# Shaping a minibinder for a DUF2256 and DUF3253 domain-containing protein

How does a small helical binder hold a surface that water already suits? This site on the DUF2256 and DUF3253 domain-containing protein mixes arginines, acidic side chains and polar loops with a few nonpolar groups. Every polar group that a binder covers gives up water and needs a partner in return.

Target sequence: MSTPEEKTCRSCGRRIEWRKKWAANWDEVAYCSDACRRRKVSSLDRQLEERIRELLAARAATSTICPSDVARSIAPDDEAAWRDLMEPVRRAARRLVAAGEVDITQGGSVVDPSTAKGPIRIRRRRAGGGR

Starting binder: MPKLDFTSTTPAAFDQLASELEAIIATATAENVDIRVMQFNAEEGMLFYLEHVDEIAKSPAGRRLAKALSRFNDRFKEVEDAYNRRKEAQ

In silico complex, binder last:
Amino acid sequence: MSTPEEKTCRSCGRRIEWRKKWAANWDEVAYCSDACRRRKVSSLDRQLEERIRELLAARAATSTICPSDVARSIAPDDEAAWRDLMEPVRRAARRLVAAGEVDITQGGSVVDPSTAKGPIRIRRRRAGGGR
Amino acid sequence: MPKLDFTSTTPAAFDQLASELEAIIATATAENVDIRVMQFNAEEGMLFYLEHVDEIAKSPAGRRLAKALSRFNDRFKEVEDAYNRRKEAQ
Repeated sequence: MSTPEEKTCRSCGRRIEWRKKWAANWDEVAYCSDACRRRKVSSLDRQLEERIRELLAARAATSTICPSDVARSIAPDDEAAWRDLMEPVRRAARRLVAAGEVDITQGGSVVDPSTAKGPIRIRRRRAGGGR
Repeated sequence: MPKLDFTSTTPAAFDQLASELEAIIATATAENVDIRVMQFNAEEGMLFYLEHVDEIAKSPAGRRLAKALSRFNDRFKEVEDAYNRRKEAQ
């Protein structure tokens, strides 16, 4: 058992893979990059998480939303603004996956948030855990 | 419903895509939809838009396509909700 457990970046929600250079301070590692450490989680980032929750709650239990649904709900009349929100929304979705609240899907199948490429959809994770 | 072709960036291609999207918007229901194909069109359409935003913005056909994609995503959500609520009620 020589490899510590993986963790998720607090800012972008992607997996942080353990590396030897962090052997002495792995417990302190919270961000996958300097960019993420500087960005952290802003009030806007939390607002995007809450908007994801709100939009999913208004839908059928297994219905999905895409990042543009969230972005447009924030900036409905400003195309440049909601387009700039697309990556922040994707980060918020990954943070909610890490928190166990949602799944990210492609083509109807749950995918790995850290490696998925292309369009995604976000779906409420079923409460109570399907055992 | 067909998987749409999101490859060409000419104004004629934009107009054709917009017309195809508009036709699906007008006819798709929870009862007649191939939900995976409609989802594919919504997802690939948004990817196409984001990859070609500058080209799409340059022409009236591109702006028509952008509007049709937005409407299509809204219609997909309506259809998906109706589809899923029927399944949840059973």

All structures and outcomes here are model predictions, so experiments might show something different.

Each candidate is compared with the parent, the best design so far, and its changes carry forward only where stated. Target residues are marked as such; all others belong to the binder, which meets the target through its helices 2 and 3.

## 1. L50F/D74F/E80K

Q: L50 in helix 2 rests against target R83. In helix 3, D74 forms a salt bridge with target R72, while E80 forms one with target R59 and hydrogen-bonds to target T64. What does L50F/D74F/E80K do?

A: Predicted affinity decreases sharply, and the binder cannot be placed reliably. Removing acids and putting lysine near an arginine probably spoils the charge match, though the changes are not separated here.

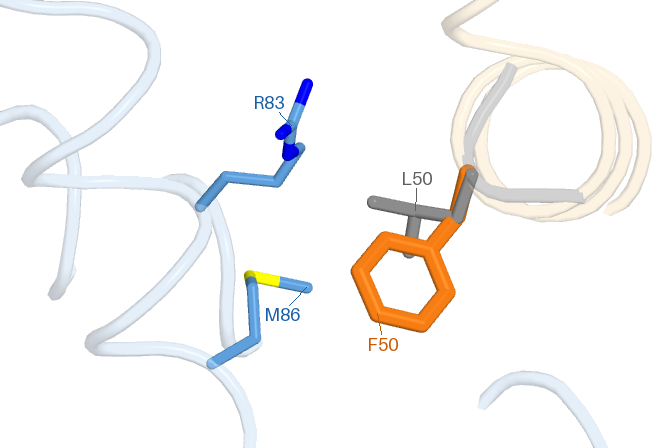
L50F overlaid on the parent's pose near target R83 and M86, with the old side chain gray, the new one orange and target residues blue. Dashes in these pictures mark polar contacts in a single prediction; some don't hold up in repeat predictions, and the text doesn't count them.

## 2. N84Y

Q: N84, late in helix 3, hydrogen-bonds to target T62 and S63. How does N84Y fare?

A: Predicted affinity is about the same. Tyrosine lies against target T62 without those bonds. R85 and E88 gain hydrogen bonds to the target backbone, while D81 loses its salt bridge to target R59 and L50 leaves target R83. Gains and losses may cancel.

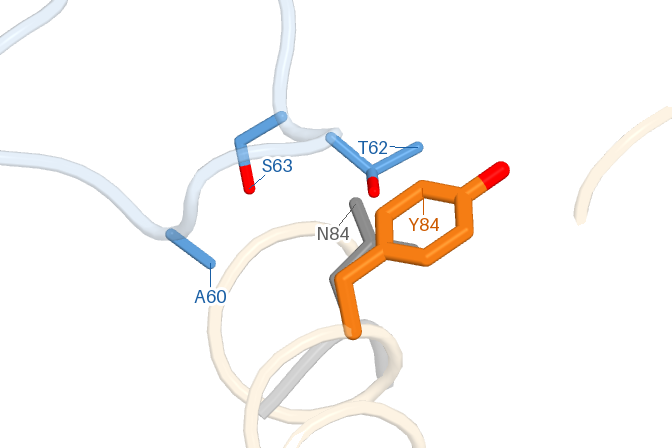
N84Y beside target A60, T62 and S63.

## 3. E80L

Q: E80 pairs with target R59 and hydrogen-bonds to both the side chain and backbone of target T64. What happens with the nonpolar change E80L?

A: There is a large decrease in predicted affinity, with no dependable binding arrangement. Leucine offers similar bulk but neither charge nor hydrogen bonding, which suggests that this position depends on its polar contacts.

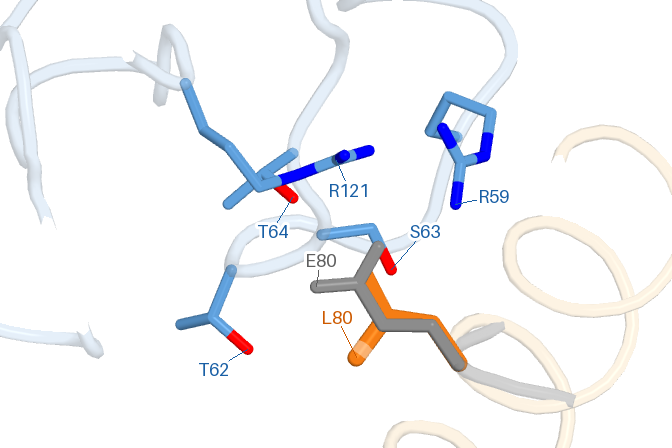
E80L overlaid on the parent's pose near target R59, S63 and T64.

## 4. N73S

Q: N73 in helix 3 hydrogen-bonds to target D69. What is the effect of the smaller polar side chain in N73S?

A: Predicted affinity decreases greatly, and the binder's position becomes uncertain. Serine can donate a hydrogen bond too, but it may be too short to reach the same partner.

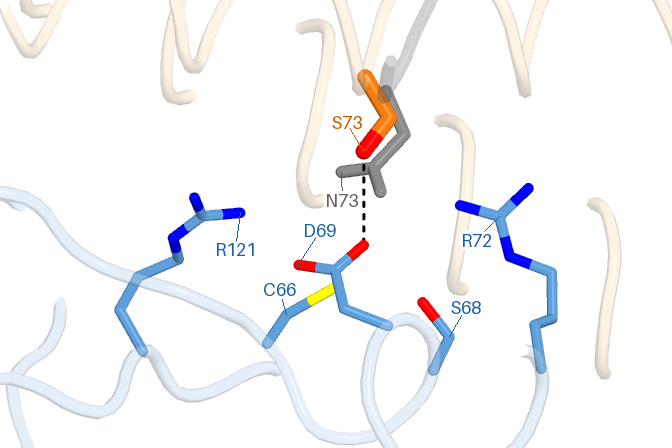
N73S with target S68, D69 and R72.

## 5. M46H

Q: M46 in helix 2 sits against target S68. How does M46H compare?

A: The change decreases predicted affinity steeply and leaves no trustworthy model of the complex. A rigid, polar ring may fit poorly in a space occupied by flexible, nonpolar methionine.

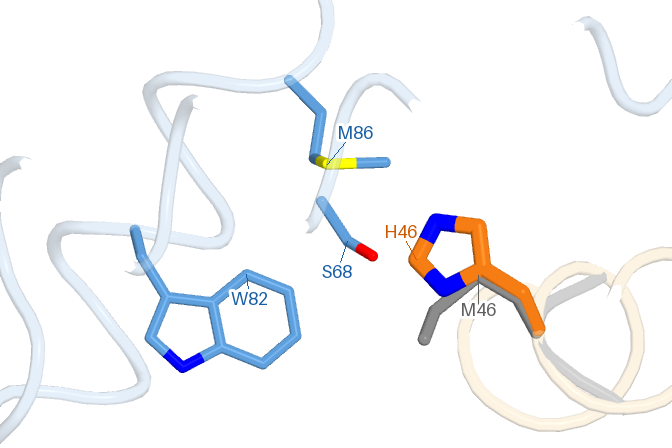
M46H overlaid on the parent's pose near target S68, W82 and M86.

## 6. F76Y

Q: The ring of F76 in helix 3 lies against target R121. What comes of adding a hydroxyl through F76Y?

A: Predicted affinity decreases. Tyrosine still touches target R121, so the contacts do not explain the loss.

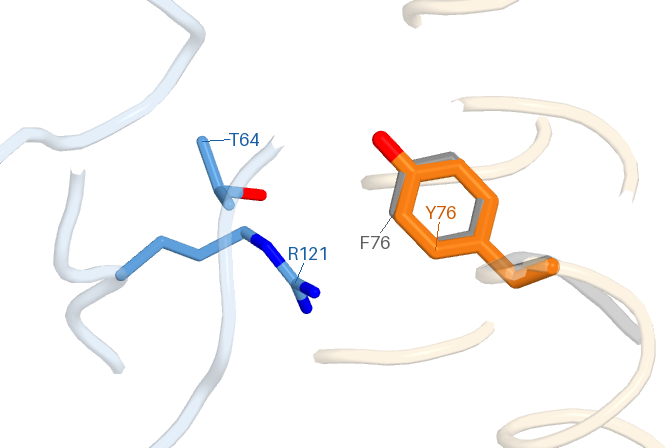
F76Y beside target T64 and R121.

## 7. S70F

Q: S70 in helix 3 hydrogen-bonds to target R72. What happens when S70F trades its hydroxyl for an aromatic ring?

A: Predicted affinity increases greatly, and this candidate becomes the parent. F70 settles against target R72 and W82. Covering the arginine and the tryptophan ring is probably worth more than a hydrogen bond for which water competes.

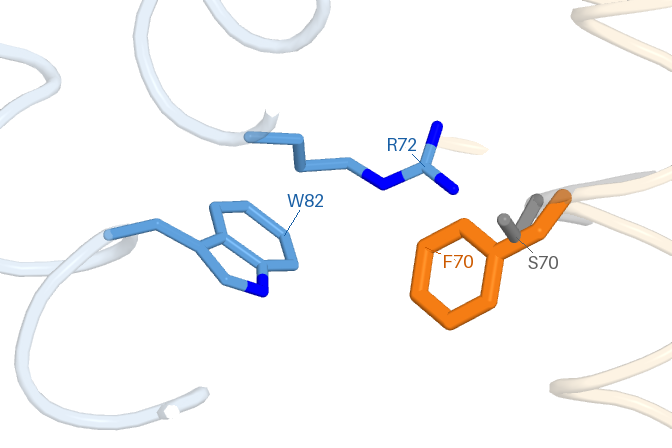
S70F with target R72 and W82.

## 8. E80N

Q: E80 still engages target R59, S63 and T64. How does a neutral amide, E80N, perform there?

A: A steep decrease in predicted affinity follows, with no reliable placement. Asparagine is shorter and uncharged, so the ability to hydrogen-bond seems insufficient without glutamate's reach or charge.

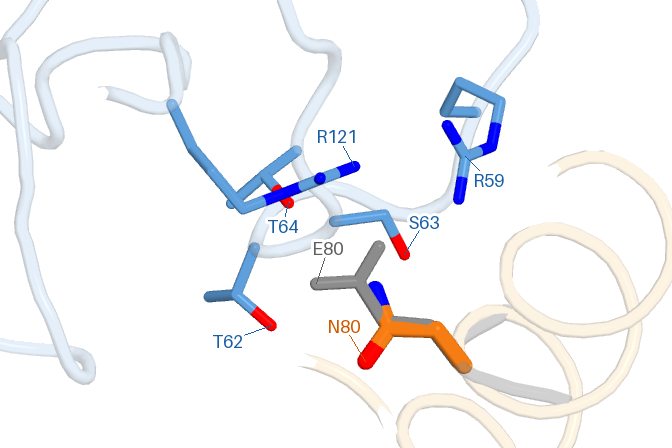
E80N overlaid on the parent's pose near target R59, S63 and T64.

## 9. D81H

Q: D81 in helix 3 forms a salt bridge with target R59 and hydrogen-bonds to target S63 and the backbone of target A60. What does D81H do?

A: Predicted affinity decreases sharply, and the bound arrangement is unresolved. Bulkier, mostly neutral histidine probably cannot reproduce the compact acid's network.

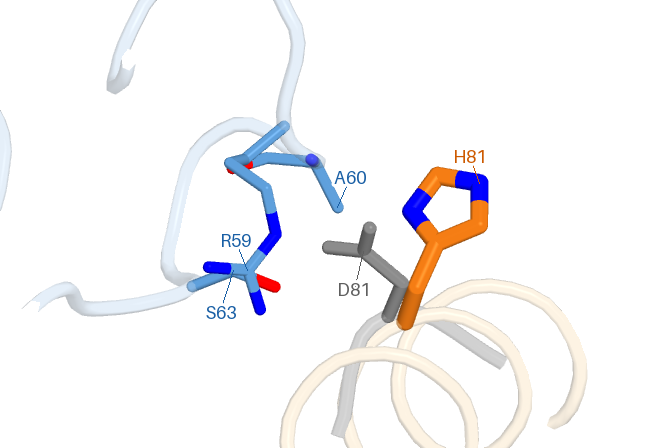
D81H overlaid on the parent's pose near target R59, A60 and S63.

## 10. Q39E

Q: Q39 in helix 2 touches target R121. Q39E keeps the shape and adds a negative charge; with what result?

A: Predicted affinity increases, making this the new parent. E39 stays against target R121 and hydrogen-bonds to the backbone of target G107, which R36 now also engages. Securing that loop is the likely benefit, perhaps helped by general attraction to the arginine.

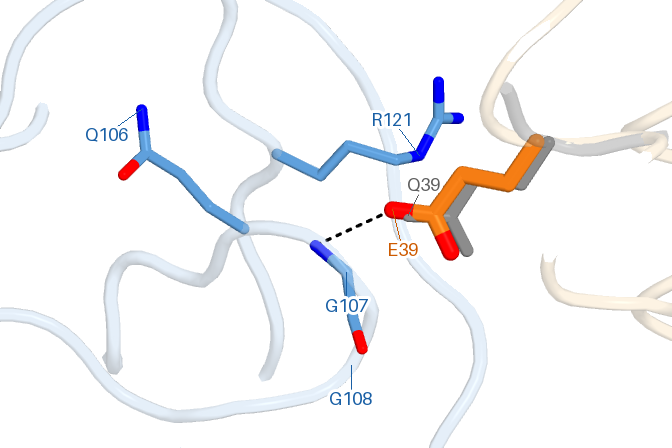
Q39E with target Q106, G107, G108 and R121.

## 11. Y49E

Q: Y49 in helix 2 leans on target W82. How does Y49E affect the design?

A: It brings a large decrease in predicted affinity, and no convincing complex emerges. Glutamate removes the aromatic surface and may also repel nearby target E79.

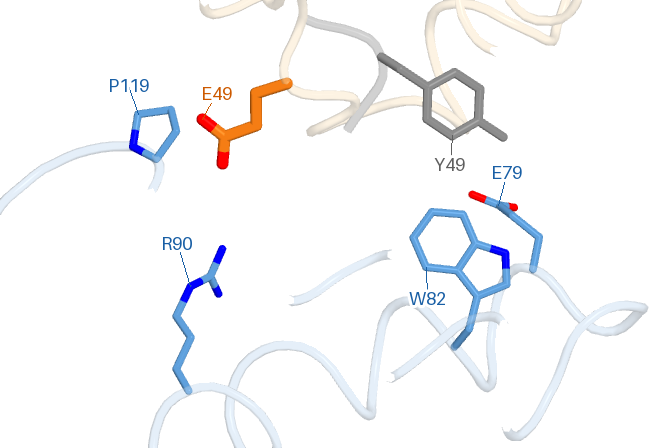
Y49E overlaid on the parent's pose near target E79 and W82.

## 12. E43D/A57K/A82E

Q: E43 in helix 2 touches target P119 and forms a salt bridge with target R121. A57 in helix 2 and A82 in helix 3 have no lasting target contact. What follows from E43D/A57K/A82E?

A: Predicted affinity increases, and all three changes enter the parent. D43 keeps the same contacts with a shorter side chain, K57 forms a salt bridge with target E79, and E82 finds no steady partner. Either the less flexible acid or the new charge pair could help, but this candidate cannot assign credit.

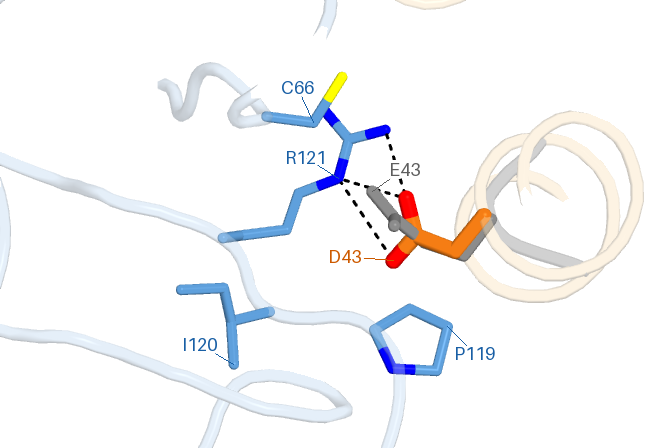
E43D beside target C66, P119 and R121.

## 13. Y49F/K57E/F76Y

Q: Y49 touches target W82 and hydrogen-bonds to target E79, K57 pairs with that same acid, and F76 meets target R121. How does Y49F/K57E/F76Y compare?

A: Predicted affinity holds roughly steady. F49 loses the hydrogen bond but stays against target E79 and W82, Y76 keeps its contact, and E57 puts like charge near target E79. The ring at 49 thus seems more important than its hydroxyl. The earlier cost of F76Y may be offset or absent in this setting.

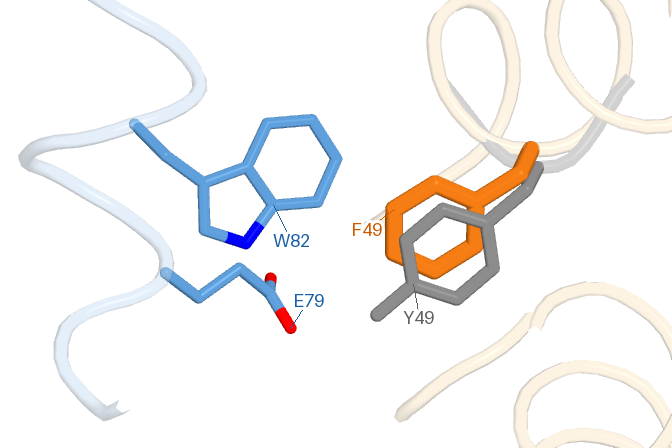
Y49F with target E79 and W82.

## 14. R36K/K57L/D81H

Q: R36 in helix 2 hydrogen-bonds to the backbone of target G107, K57 pairs with target E79, and D81 engages target R59, A60 and S63. What does R36K/K57L/D81H yield?

A: The decrease in predicted affinity is large. K36 and L57 make no stable contact, and E39 loses its bond to target G107. H81 still meets target R59 and A60 but lacks the salt bridge and the bond to target S63. D81H, costly alone, is a likely contributor, though releasing the target G107 loop may add to the loss.

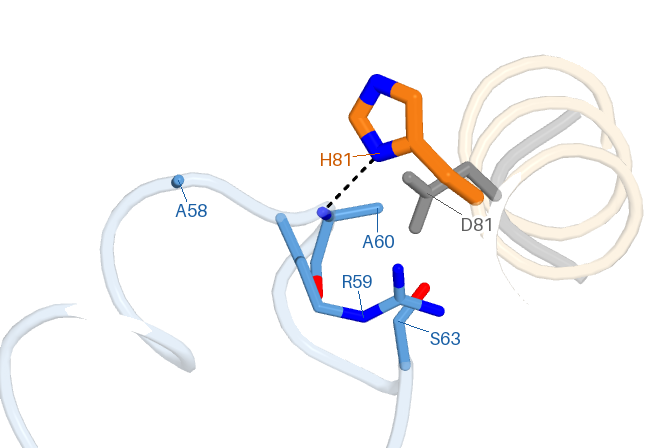
D81H among target A58, R59, A60 and S63.

## 15. E80H

Q: E80 links target R59 with target T64. What happens when E80H puts a polar ring there?

A: Predicted affinity decreases. H80 only grazes target T62 and T64. Other contacts shift: E39 loses its bond to target G107, for example, while N73 gains one to target R121. As with leucine and asparagine, the missing carboxylate is the likely cause.

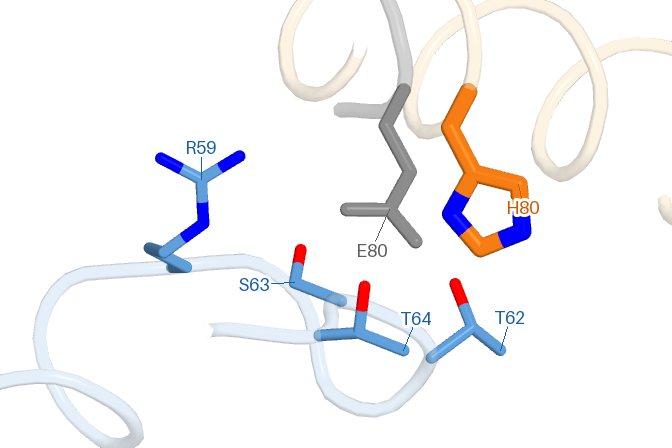
E80H with target R59, T62, S63 and T64.

## 16. M46L/L47E/H52N

Q: Along helix 2, M46 touches target S68, L47 touches target P119, and H52 has no regular target partner. How does M46L/L47E/H52N fare?

A: Little changes in predicted affinity. L46 brushes target C66 and S68, E47 still lies against target P119, and N52 remains unengaged. Leucine may preserve a nonpolar character at 46 that histidine lacks, while glutamate's methylene groups may supply the contact at 47.

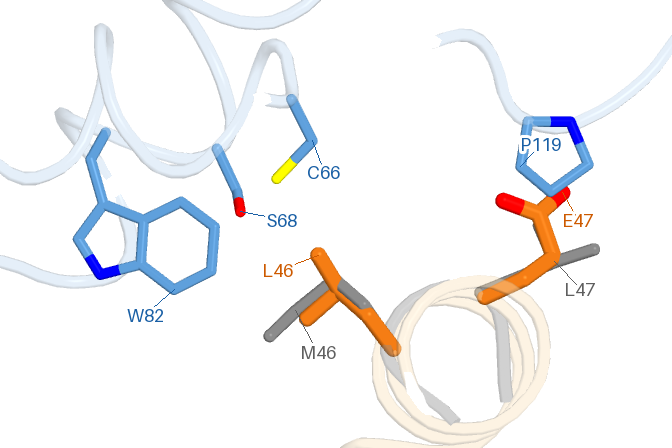
M46L/L47E near target C66, S68, W82 and P119.

## 17. D81L

Q: D81 makes polar contacts with target R59, A60 and S63. What results from D81L, similarly branched but nonpolar?

A: Predicted affinity decreases steeply, and the binder has no well-defined position. Together with D81H, this suggests that the acid's charge and hydrogen bonding matter more than its outline.

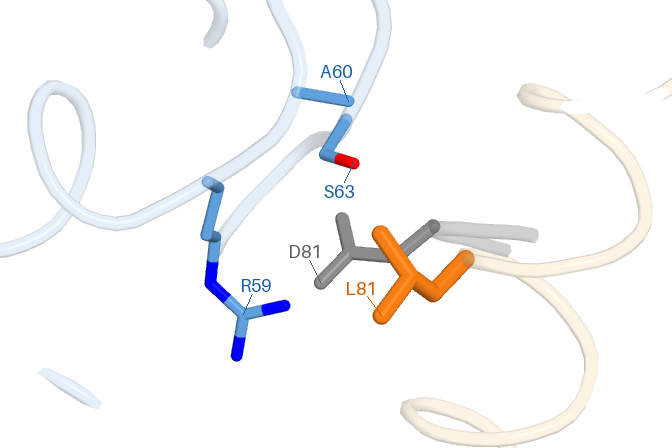
D81L overlaid on the parent's pose near target R59, A60 and S63.

## 18. E39D

Q: E39 reaches the backbone of target G107 and rests on target R121. What does shortening it through E39D do?

A: It greatly decreases predicted affinity. D39 gains a salt bridge with target R121 but loses the backbone bond, and contacts shift along helix 2, with M46 moving from target S68 to target W82. Reach to the loop apparently counts for more than the new charge pair.

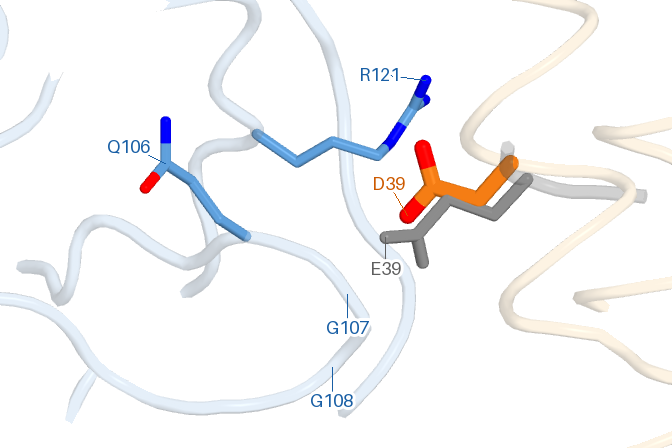
E39D beside target Q106, G107, G108 and R121.

## 19. K57G

Q: K57 forms a salt bridge with target E79. What happens when K57G removes the side chain?

A: Predicted affinity is essentially unchanged, and the parent stays. G57 has no steady target contact, so the salt bridge appears dispensable. The gain in candidate 12 therefore more plausibly involves E43D or A82E, although neither is tested alone.

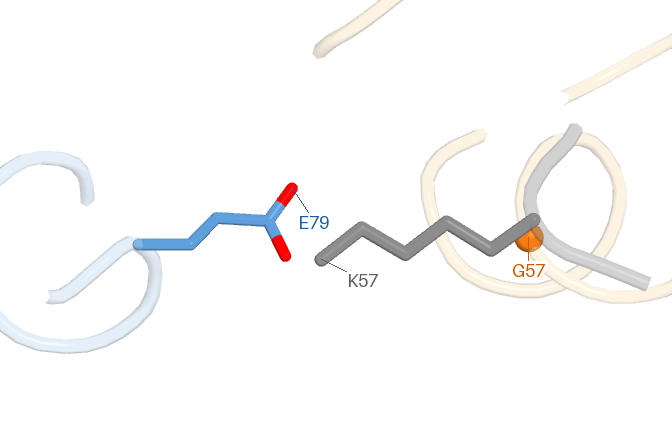
K57G near target E79.

## What the predictions favor

The best design overall is candidate 12, carrying Q39E/E43D/A57K/S70F/A82E. Its predicted affinity is far above that of the starting binder, and its interface is modelled with confidence.

Final binder: MPKLDFTSTTPAAFDQLASELEAIIATATAENVDIRVMEFNADEGMLFYLEHVDEIKKSPAGRRLAKALFRFNDRFKEVEDEYNRRKEAQ

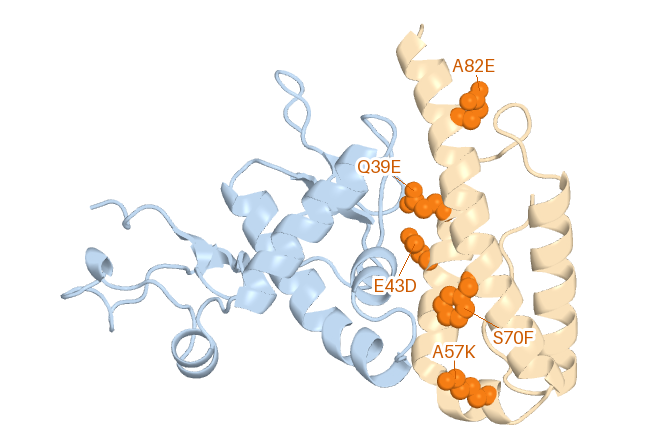
The whole final complex, with the target pale blue, the binder pale orange and side chains that differ from the start as orange spheres.

On helix 3, the predictions favor glutamate at 80 and aspartate at 81, which pair with target R59 and hydrogen-bond along its loop. They favor phenylalanine at 70, against target R72 and W82. Phenylalanine is also the safer ring at 76. Asparagine is preferred to serine at 73, although it has no steady contact in the final complex.

On helix 2, they favor glutamate at 39, long enough to join R36 at the backbone of target G107, and an aromatic ring at 49 against target W82. A nonpolar side chain appears to suit 46, and the acid retained at 43 pairs with target R121. Positions 47, 52, 57 and 84 look more tolerant.

The changes to avoid, by these predictions, are removing the acid at 80 or 81, shortening 39 or 73, placing histidine at 46, and replacing the ring at 49 with an acid.